A nanobody against a DUF7793 domain-containing protein

An arginine projects from a helix of the target, a DUF7793 domain-containing protein from a Flavobacteriales bacterium. Glutamates flank it, and further along the helix a methionine, a threonine and two tyrosines offer an uncharged surface. The structures here are computed, and every effect on binding is a judgment from the modelled interface, not a measurement.

Target sequence: MLSPLTNAMNEQLETDAAILRKAPDGALEVRFKPNVTLDKEKIAQILDARESLCGSGRYPVLVVLPKDFDFEVDAISHDHYQDRGLEQCTYAVAWDAGSELGERLVEMFYTYFPQRFPVRVFRSEEDARGWLQEGPE

Starting nanobody: QVQLVESGGGLVQAGGSLRLSCAASGFTFDDYDMAWFRRAPGKEREFVAAISADFGLTFYTDSVKGRFTISRDHAKNTVSLQMNSLRPEDTAVYYCATHEVGKMPLYWGQGTRVTVSA

Predicted starting complex, target first:
Amino acid sequence: MLSPLTNAMNEQLETDAAILRKAPDGALEVRFKPNVTLDKEKIAQILDARESLCGSGRYPVLVVLPKDFDFEVDAISHDHYQDRGLEQCTYAVAWDAGSELGERLVEMFYTYFPQRFPVRVFRSEEDARGWLQEGPE
Amino acid sequence: QVQLVESGGGLVQAGGSLRLSCAASGFTFDDYDMAWFRRAPGKEREFVAAISADFGLTFYTDSVKGRFTISRDHAKNTVSLQMNSLRPEDTAVYYCATHEVGKMPLYWGQGTRVTVSA
């Protein structure tokens, strides 16, 4: 009597660094766990999970970083999106960066590896959700 | 107005070294991140290295890690790329790039050509 770890109606997945779910307001949430060390492999797991949850749909994505985390340099020195086709299921991405350092790391990543979907970085979850609900225009 | 002028490119044999320099003017140097990109023949421009204005951060693409070193000189308003153990695959036009902290648009230099012969 093992039940699935994810349920299509619940639509949640857990990775080493984050919990991903479809939220009631229609966003795909990526919520990082506290005290993680971010690296290329953990980010790849998150993007794999994001692809799985999207299925054939297209979603605004909310990403929430914790206030404190460690990271390896490969977390922002690599285009993690390359060859994934995530623009097909991503409407826009809003970040709650959690900290000033998180904000700078996310800014530098998207500056050096621009994506085909709108991206904005915020310091509060409420502002990030508000931007996604208004539609990025 | 942001101006970036690269220098130091040239022809070098594999295993050799070059130091690229980028002179920056027209902006407050300490408010900007600095980066190097390159474009190899027949390929798209790719990220090589960056150095942040704050937090003391440096970043390198995997293929150059341990061989290339980015640095900045606040007295000269320059960013440099020391390239050691050069390989033919490093042959490219190298571009200096910059952006203001908090803003997305990159500004580009004209590029300097590096050719690494076997």
């Amino acid at each position: 009597m093992l039940s699935p770890l994810t349920n299509a109606m619940n639509e949640q997945l857990e990775t080493d660094a984050a919990i991903l779910r479809k939220a009631p307001d229609g966003a795909l949430e990526v919520r990082f766990k506290p005290n993680v060390t971010l690296d290329k492999e953990k980010i790849a797991q998150i993007l794999d999970a994001r692809e799985s949850l999207c299925g054939s749909g297209r979603y605004p994505v909310l990403v929430v970083l914790p206030k404190d985390f460690d990271f390896e340099v490969d977390a922002i020195s690599h285009d993690h999106y390359q060859d994934r086709g995530l623009e097909q299921c991503t409407y826009a991405v809003a970040w709650d960066a959690g900290s000033e350092l998180g904000e700078r790391l996310v800014e530098m990543f998207y500056t050096y590896f621009p994506q085909r979907f709108p991206v904005r970085v915020f310091r509060s979850e409420e502002d990030a959700r508000g931007w996604l609900q208004e539609g990025p225009e | 107005q942001v101006q970036l002028v690269e220098s130091g490119g040239g022809l070098v044999q594999a295993g050799g070294s070059l130091r690229l320099s980028c002179a920056a003017s027209g902006f407050t140097f300490d408010d900007y991140d600095m980066a190097w990109f390159r474009r190899a023949p027949g390929k798209e421009r790719e990220f090589v290295a960056a150095i942040s204005a704050d937090f003391g951060l440096t970043f390198y693409t995997d293929s150059v890690k341990g061989r290339f070193t980015i640095s900045r000189d606040h007295a000269k308003n320059t960013v440099s790329l020391q390239m050691n153990s050069l390989r033919p695959e490093d042959t490219a036009v190298y571009y200096c790039a910059t952006h203001e902290v908090g803003k997305m648009p990159l500004y580009w230099g004209q590029g300097t050509r590096v050719t690494v012969s076997a």

Numbering runs sequentially along each chain, not by an antibody scheme. In the starting model, the binder's Asp33 and Asp54 form salt bridges with that arginine, target Arg104, while its Phe55 and Val101 lie against it. CDR3 runs along target Glu107 and Thr111, and the binder's framework residues Phe37 and Phe47 help enclose target Tyr112.

The mutant A53S/H99G/G102R/M104T is predicted to bind far worse than the starting design. It removes the binder's His99, which rests against target Glu107, Thr111 and Tyr112, and shortens the side chain at binder position 104, which covers Thr111. The mutant cannot be placed reliably on the target. Lost CDR3 packing is a plausible cause, though the four substitutions cannot be separated.

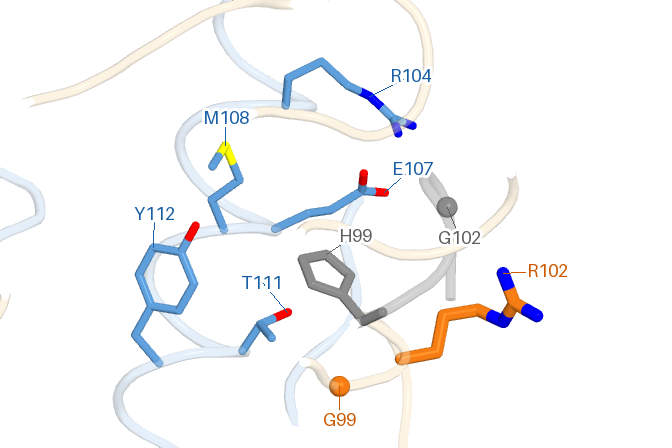
H99G and G102R, with old side chains in gray, new ones in orange, and target residues including Glu107, Thr111 and Tyr112 in blue. The close-ups each come from a single predicted structure, whose polar contacts are dashed; only those that persist from model to model count as bonds in the text.

F59Q/V101D also comes out far behind the start in the prediction. Binder Phe59 sits in a hydrophobic patch of target Val73, Ile76, Leu105 and Met108, and binder Val101 leans on target Arg104. Both replacements are polar and probably suit those contacts poorly, but there is no dependable model of the complex to inspect.

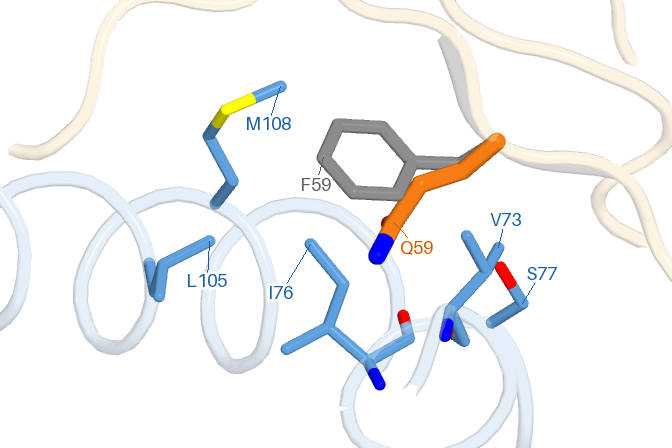
F59Q, overlaid on the earlier pose, beside target Val73, Ile76, Leu105 and Met108.

With D33I/F55W/H99A/G102Y, predicted binding is greatly reduced. Isoleucine cannot keep the salt bridge from binder Asp33 to target Arg104, and alanine lacks the reach of His99. Meanwhile, larger rings arrive at binder position 55, by target Glu100 and Leu101, and at 102, by target Glu107. No convincing binding mode emerges, and any of these changes could contribute.

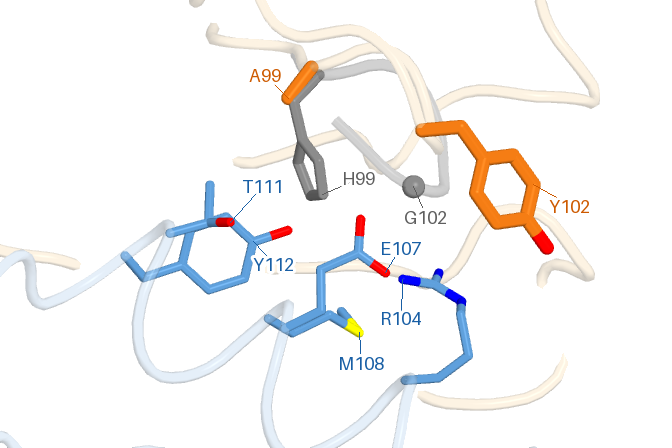
G102Y and H99A, superimposed on the earlier pose, near target Arg104, Glu107 and Tyr112.

M34F/G102L outperforms the start in silico and becomes the running best. Binder Gly102 offers only a backbone hydrogen bond to target Glu107. Leu102 keeps that bond and lays its side chain across target Glu103, Arg104 and Glu107, whose aliphatic stems can support a hydrophobic group despite their charged tips. Glu107 also trades a backbone hydrogen bond from binder Lys103 for a bond from His99, and now lies near binder Asp33, a like charge. Binder residue 34 only grazes target Tyr112 before and after, so the leucine is the more visible change, although its effect is not isolated.

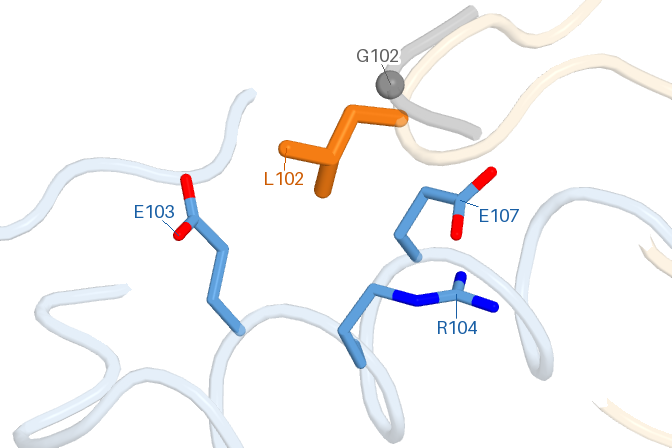
G102L with target Glu103, Arg104 and Glu107.

H99N, made on this new background, gives much weaker predicted binding. The binder's histidine hydrogen-bonds to target Glu107 and Tyr112 and presses against Thr111 and Tyr112. With asparagine, the nanobody finds no well-defined position. An amide can also form hydrogen bonds, so the ring's size and shape seem to matter here.

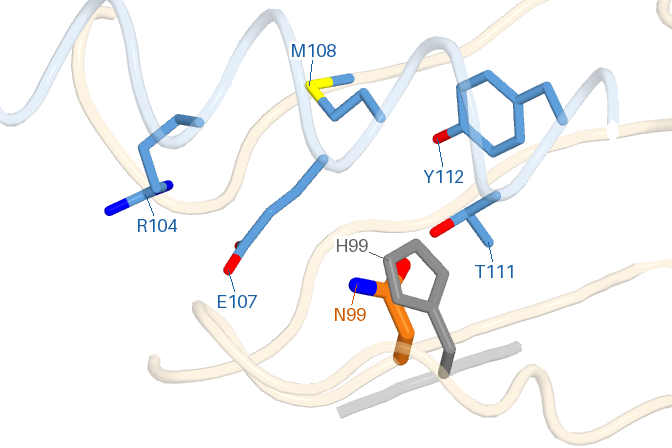
H99N among target Glu107, Met108, Thr111 and Tyr112.

M104R improves predicted binding and is carried forward. The binder's methionine lies against target Tyr110 and Thr111. Arginine preserves that packing, then adds a salt bridge to target Glu107 and a hydrogen bond to the backbone of target Val119. Binder His99 and Leu102 give up their hydrogen bonds to Glu107, but that glutamate is no longer close to binder Asp33. A long stem with a positive tip appears to suit this spot. Both chains now have an Arg104.

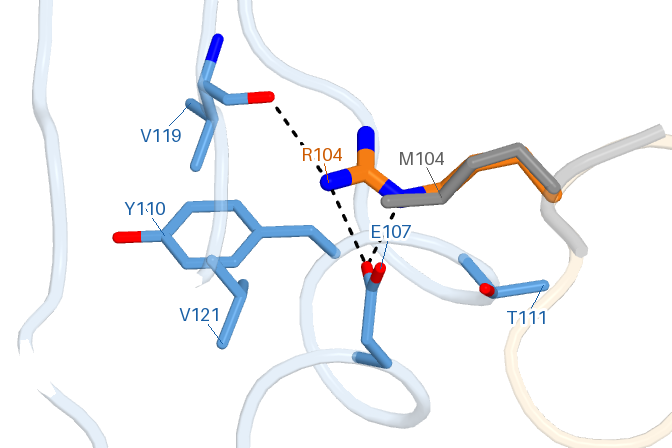
M104R alongside target Glu107, Tyr110, Thr111 and Val119.

S52E/V101N/K103Q/R104N underperforms the running best by a wide margin in silico. Binder Glu52 gains a salt bridge to target Arg104, but Asn101 loses the valine's contact with that arginine, and Asn104 keeps none of the binder arginine's interactions. Binder position 103 stays peripheral, while Leu102 comes away from target Glu103 and Arg104. The new ion pair apparently cannot make up for a loosened CDR3.

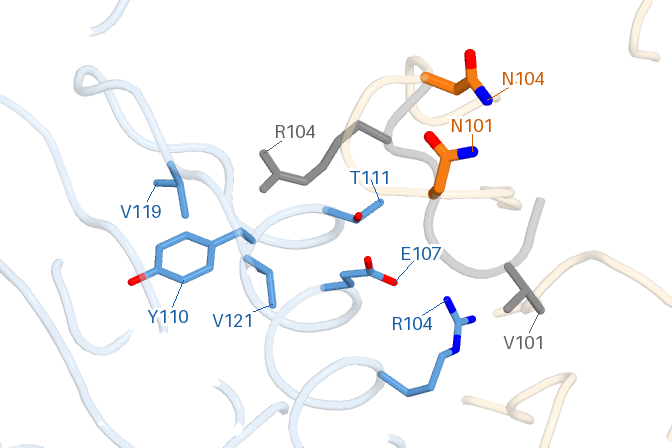
R104N and V101N near target Arg104, Glu107, Thr111 and Val119.

S52L is predicted to bind worse than the running best. Leucine touches target Met108 just as the serine does, and the differences lie elsewhere. Binder Asp33, Phe47 and Ala50 lose contact with target Met108, Phe113 and Tyr112, respectively, while binder Glu44 gains a hydrogen bond to target Gln82. With these neighbours, the extra bulk may shift how the nanobody sits.

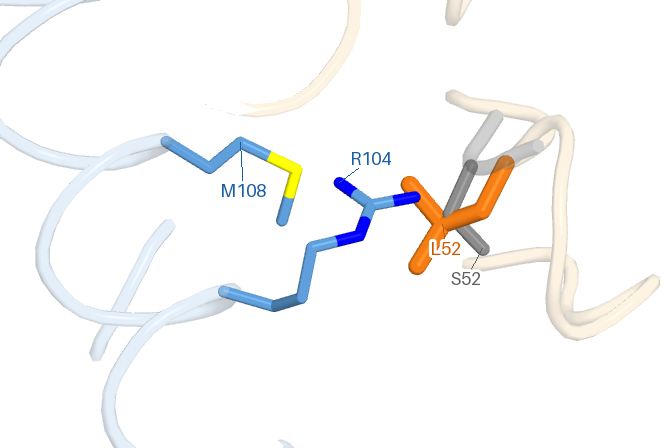
S52L next to target Arg104 and Met108.

For F29S/F34N/A53S/L102G, predicted binding is far weaker. Returning binder position 102 to glycine restores the backbone hydrogen bond to target Glu107 but sacrifices the leucine's packing. Binder His99 also parts from target Tyr112, and binder Arg104 loses its salt bridge. Binder Phe29 and Phe34 have little to do with the target, but such positions usually face into the nanobody, so polar replacements may unsettle CDR1.

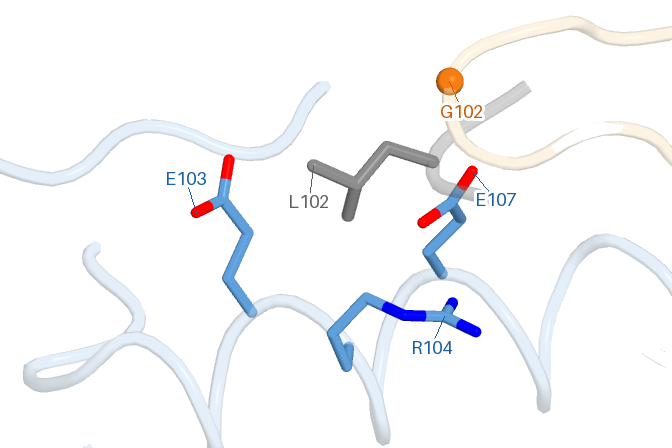
L102G beside target Glu103, Arg104 and Glu107.

D33Y falls far behind in the prediction. The binder's aspartate pairs with target Arg104 and touches Met108, whereas the tyrosine mutant yields no trustworthy complex. Loss of the charge, the bulk of the ring, or both could be responsible.

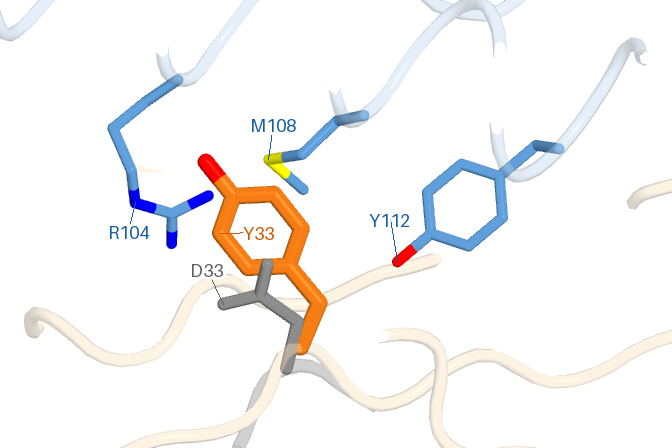
D33Y, placed on the earlier pose, with target Arg104, Met108 and Tyr112.

A53S/F59L leaves predicted binding essentially unchanged, and the running best stays as it is. Binder Leu59 still meets target Val73 and Ile76 but no longer reaches Leu105 or Met108, and Met108 also loses binder Asp33 and Ser52. Binder residue 53 only brushes target Arg104 either way. Position 59 therefore seems able to manage with a smaller hydrophobic side chain.

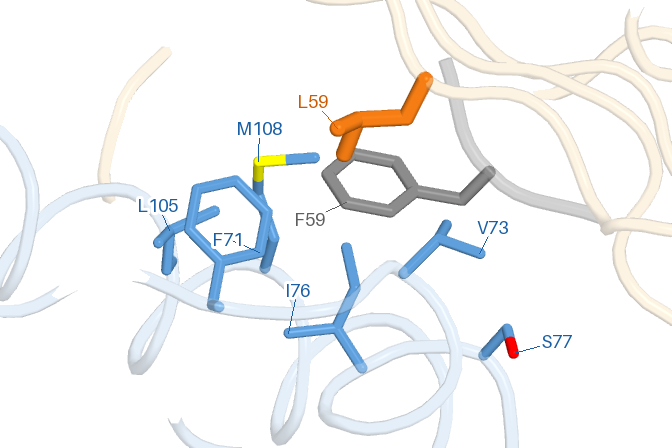
F59L among target Phe71, Val73, Ile76, Leu105 and Met108.

A53L sharply reduces predicted binding. The binder's alanine skims target Arg104, and the leucine makes no lasting contact at all. Nearby, binder Ser52 gains a hydrogen bond to that arginine and Asp33 loses target Met108. These modest changes do not explain so large a drop, though CDR2 may have trouble accommodating the larger residue.

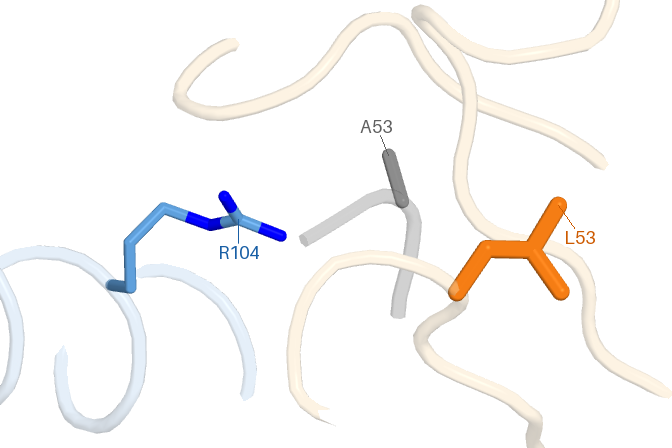
A53L and target Arg104.

F34D/D54S is predicted to bind much worse than the running best. Serine removes binder Asp54 from the vicinity of target Glu100, a like charge, but also forfeits the salt bridge to target Arg104. Binder Asp34 puts a charge at a probably buried position. The mutant's placement is too uncertain to say which matters more.

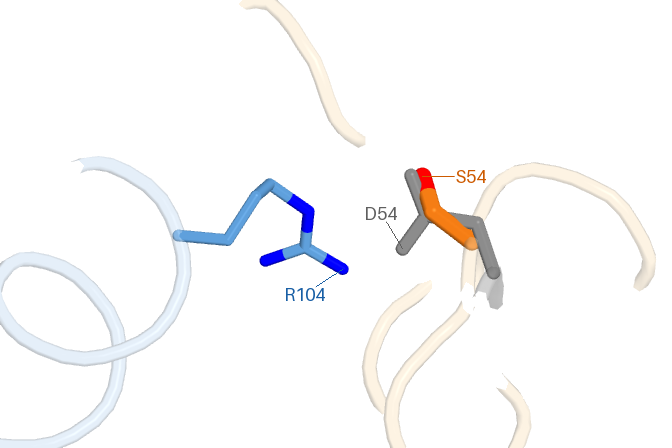
D54S, overlaid on the earlier pose, beside target Arg104.

L106T underperforms heavily in silico. Binder Leu106 rests on target Thr111, and with threonine there the model settles on no clear arrangement. The shorter, more polar side chain may cover Thr111 less well or give CDR3 less support.

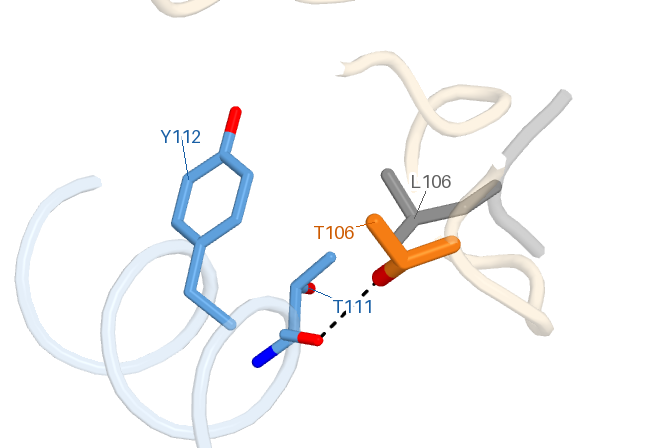
L106T near target Thr111 and Tyr112.

D33E/S52L/A53S/F59L comes out ahead in the prediction and becomes the running best. Binder Glu33 keeps the salt bridge to target Arg104 and, being longer, also lies along it. Binder Leu52 meets target Met108, Leu59 moves from the phenylalanine's old patch to target Phe71, and Ser53 sits clear of the target. As with S52L alone, binder Glu44 gains target Gln82, while Phe47 loses target Phe113 and Ala50 loses target Tyr112. Binder Asp54 also draws away from target Glu100. S52L was unfavourable alone and A53S/F59L was neutral, so the substitutions may depend on one another. D33E is never tried by itself, which leaves its share unknown.

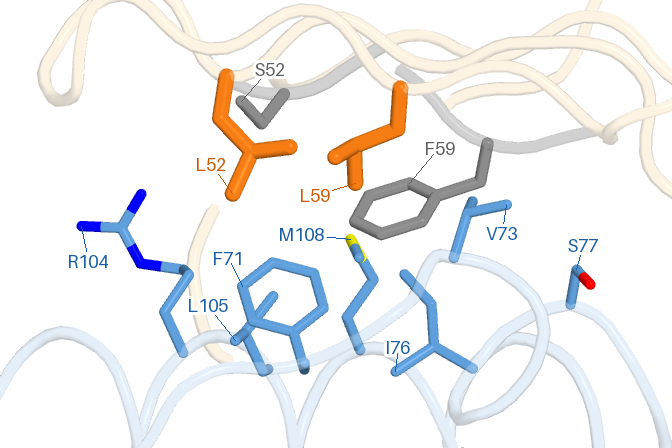
F59L and S52L with target Phe71, Val73, Ile76, Arg104 and Met108.

With A50V/L52K, predicted binding is far weaker than for this running best. Lysine replaces the binder leucine that touches target Met108 and would bring a positive charge near target Arg104. Valine adds bulk where binder Ala50 just reaches target Tyr112. Repulsion and crowding are both reasonable guesses, but no reliable structure is available to distinguish them.

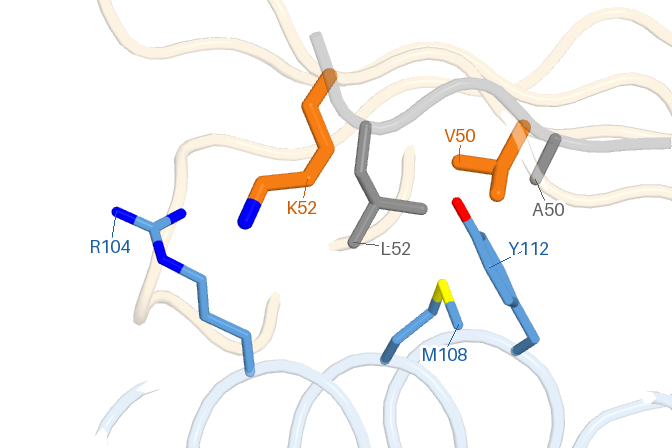
L52K and A50V near target Arg104, Met108 and Tyr112.

R104L reduces predicted binding and is not kept. Binder Arg104 forms a salt bridge with target Glu107 and lies against Thr111, whereas leucine makes only glancing contact with Thr111. The hydrogen bond from binder Glu44 to target Gln82 also disappears. Together with M104R, this suggests that reach and positive charge add something a hydrophobic side chain cannot supply.

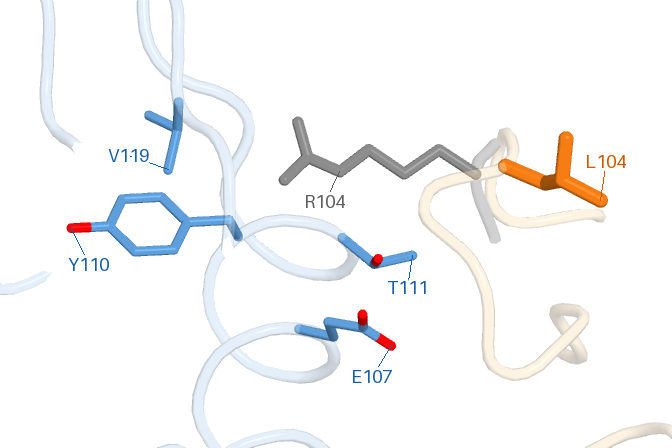
R104L beside target Glu107, Tyr110, Thr111 and Val119.

The best design overall carries D33E/M34F/S52L/A53S/F59L/G102L/M104R. It is predicted to bind far better than the starting nanobody, and its interface is modelled with confidence.

Final sequence: QVQLVESGGGLVQAGGSLRLSCAASGFTFDDYEFAWFRRAPGKEREFVAAILSDFGLTLYTDSVKGRFTISRDHAKNTVSLQMNSLRPEDTAVYYCATHEVLKRPLYWGQGTRVTVSA

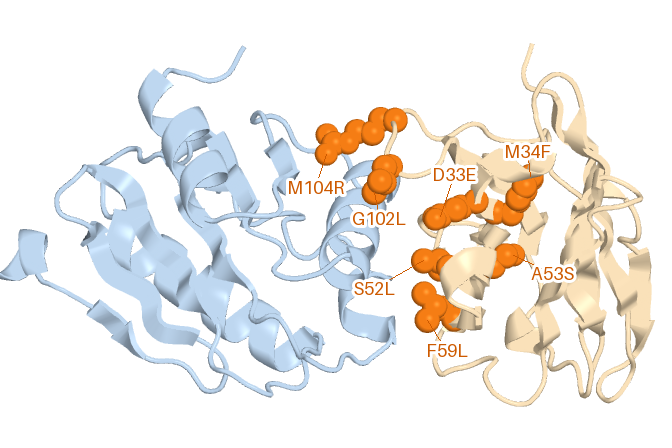
The final complex, with the target in pale blue, the binder in pale orange and side chains that differ from the start as orange spheres.

The predictions favor a binder that answers both target Arg104 and target Glu107. Around the arginine, that means acidic residues at binder positions 33 and 54, backed by hydrophobic Phe55, Val101 and Leu102. Opposite the glutamate, it means arginine at binder position 104, the one gain traced to a single substitution. Target Thr111 and Tyr112 are best served by keeping binder His99 and Leu106, with Phe37 and Phe47 against the tyrosine. Binder position 59 accepts phenylalanine or leucine, while leucine at 52 is favored only in company with the changes at 33, 53 and 59.

The same predictions argue against tyrosine at binder position 33, a bulky residue at 53, and shorter polar side chains at 99 or 106. Less directly, since the evidence comes from combined substitutions, they also disfavor polar residues at 34, 59 and 101, a positive charge at 52, and loss of the acid at 54.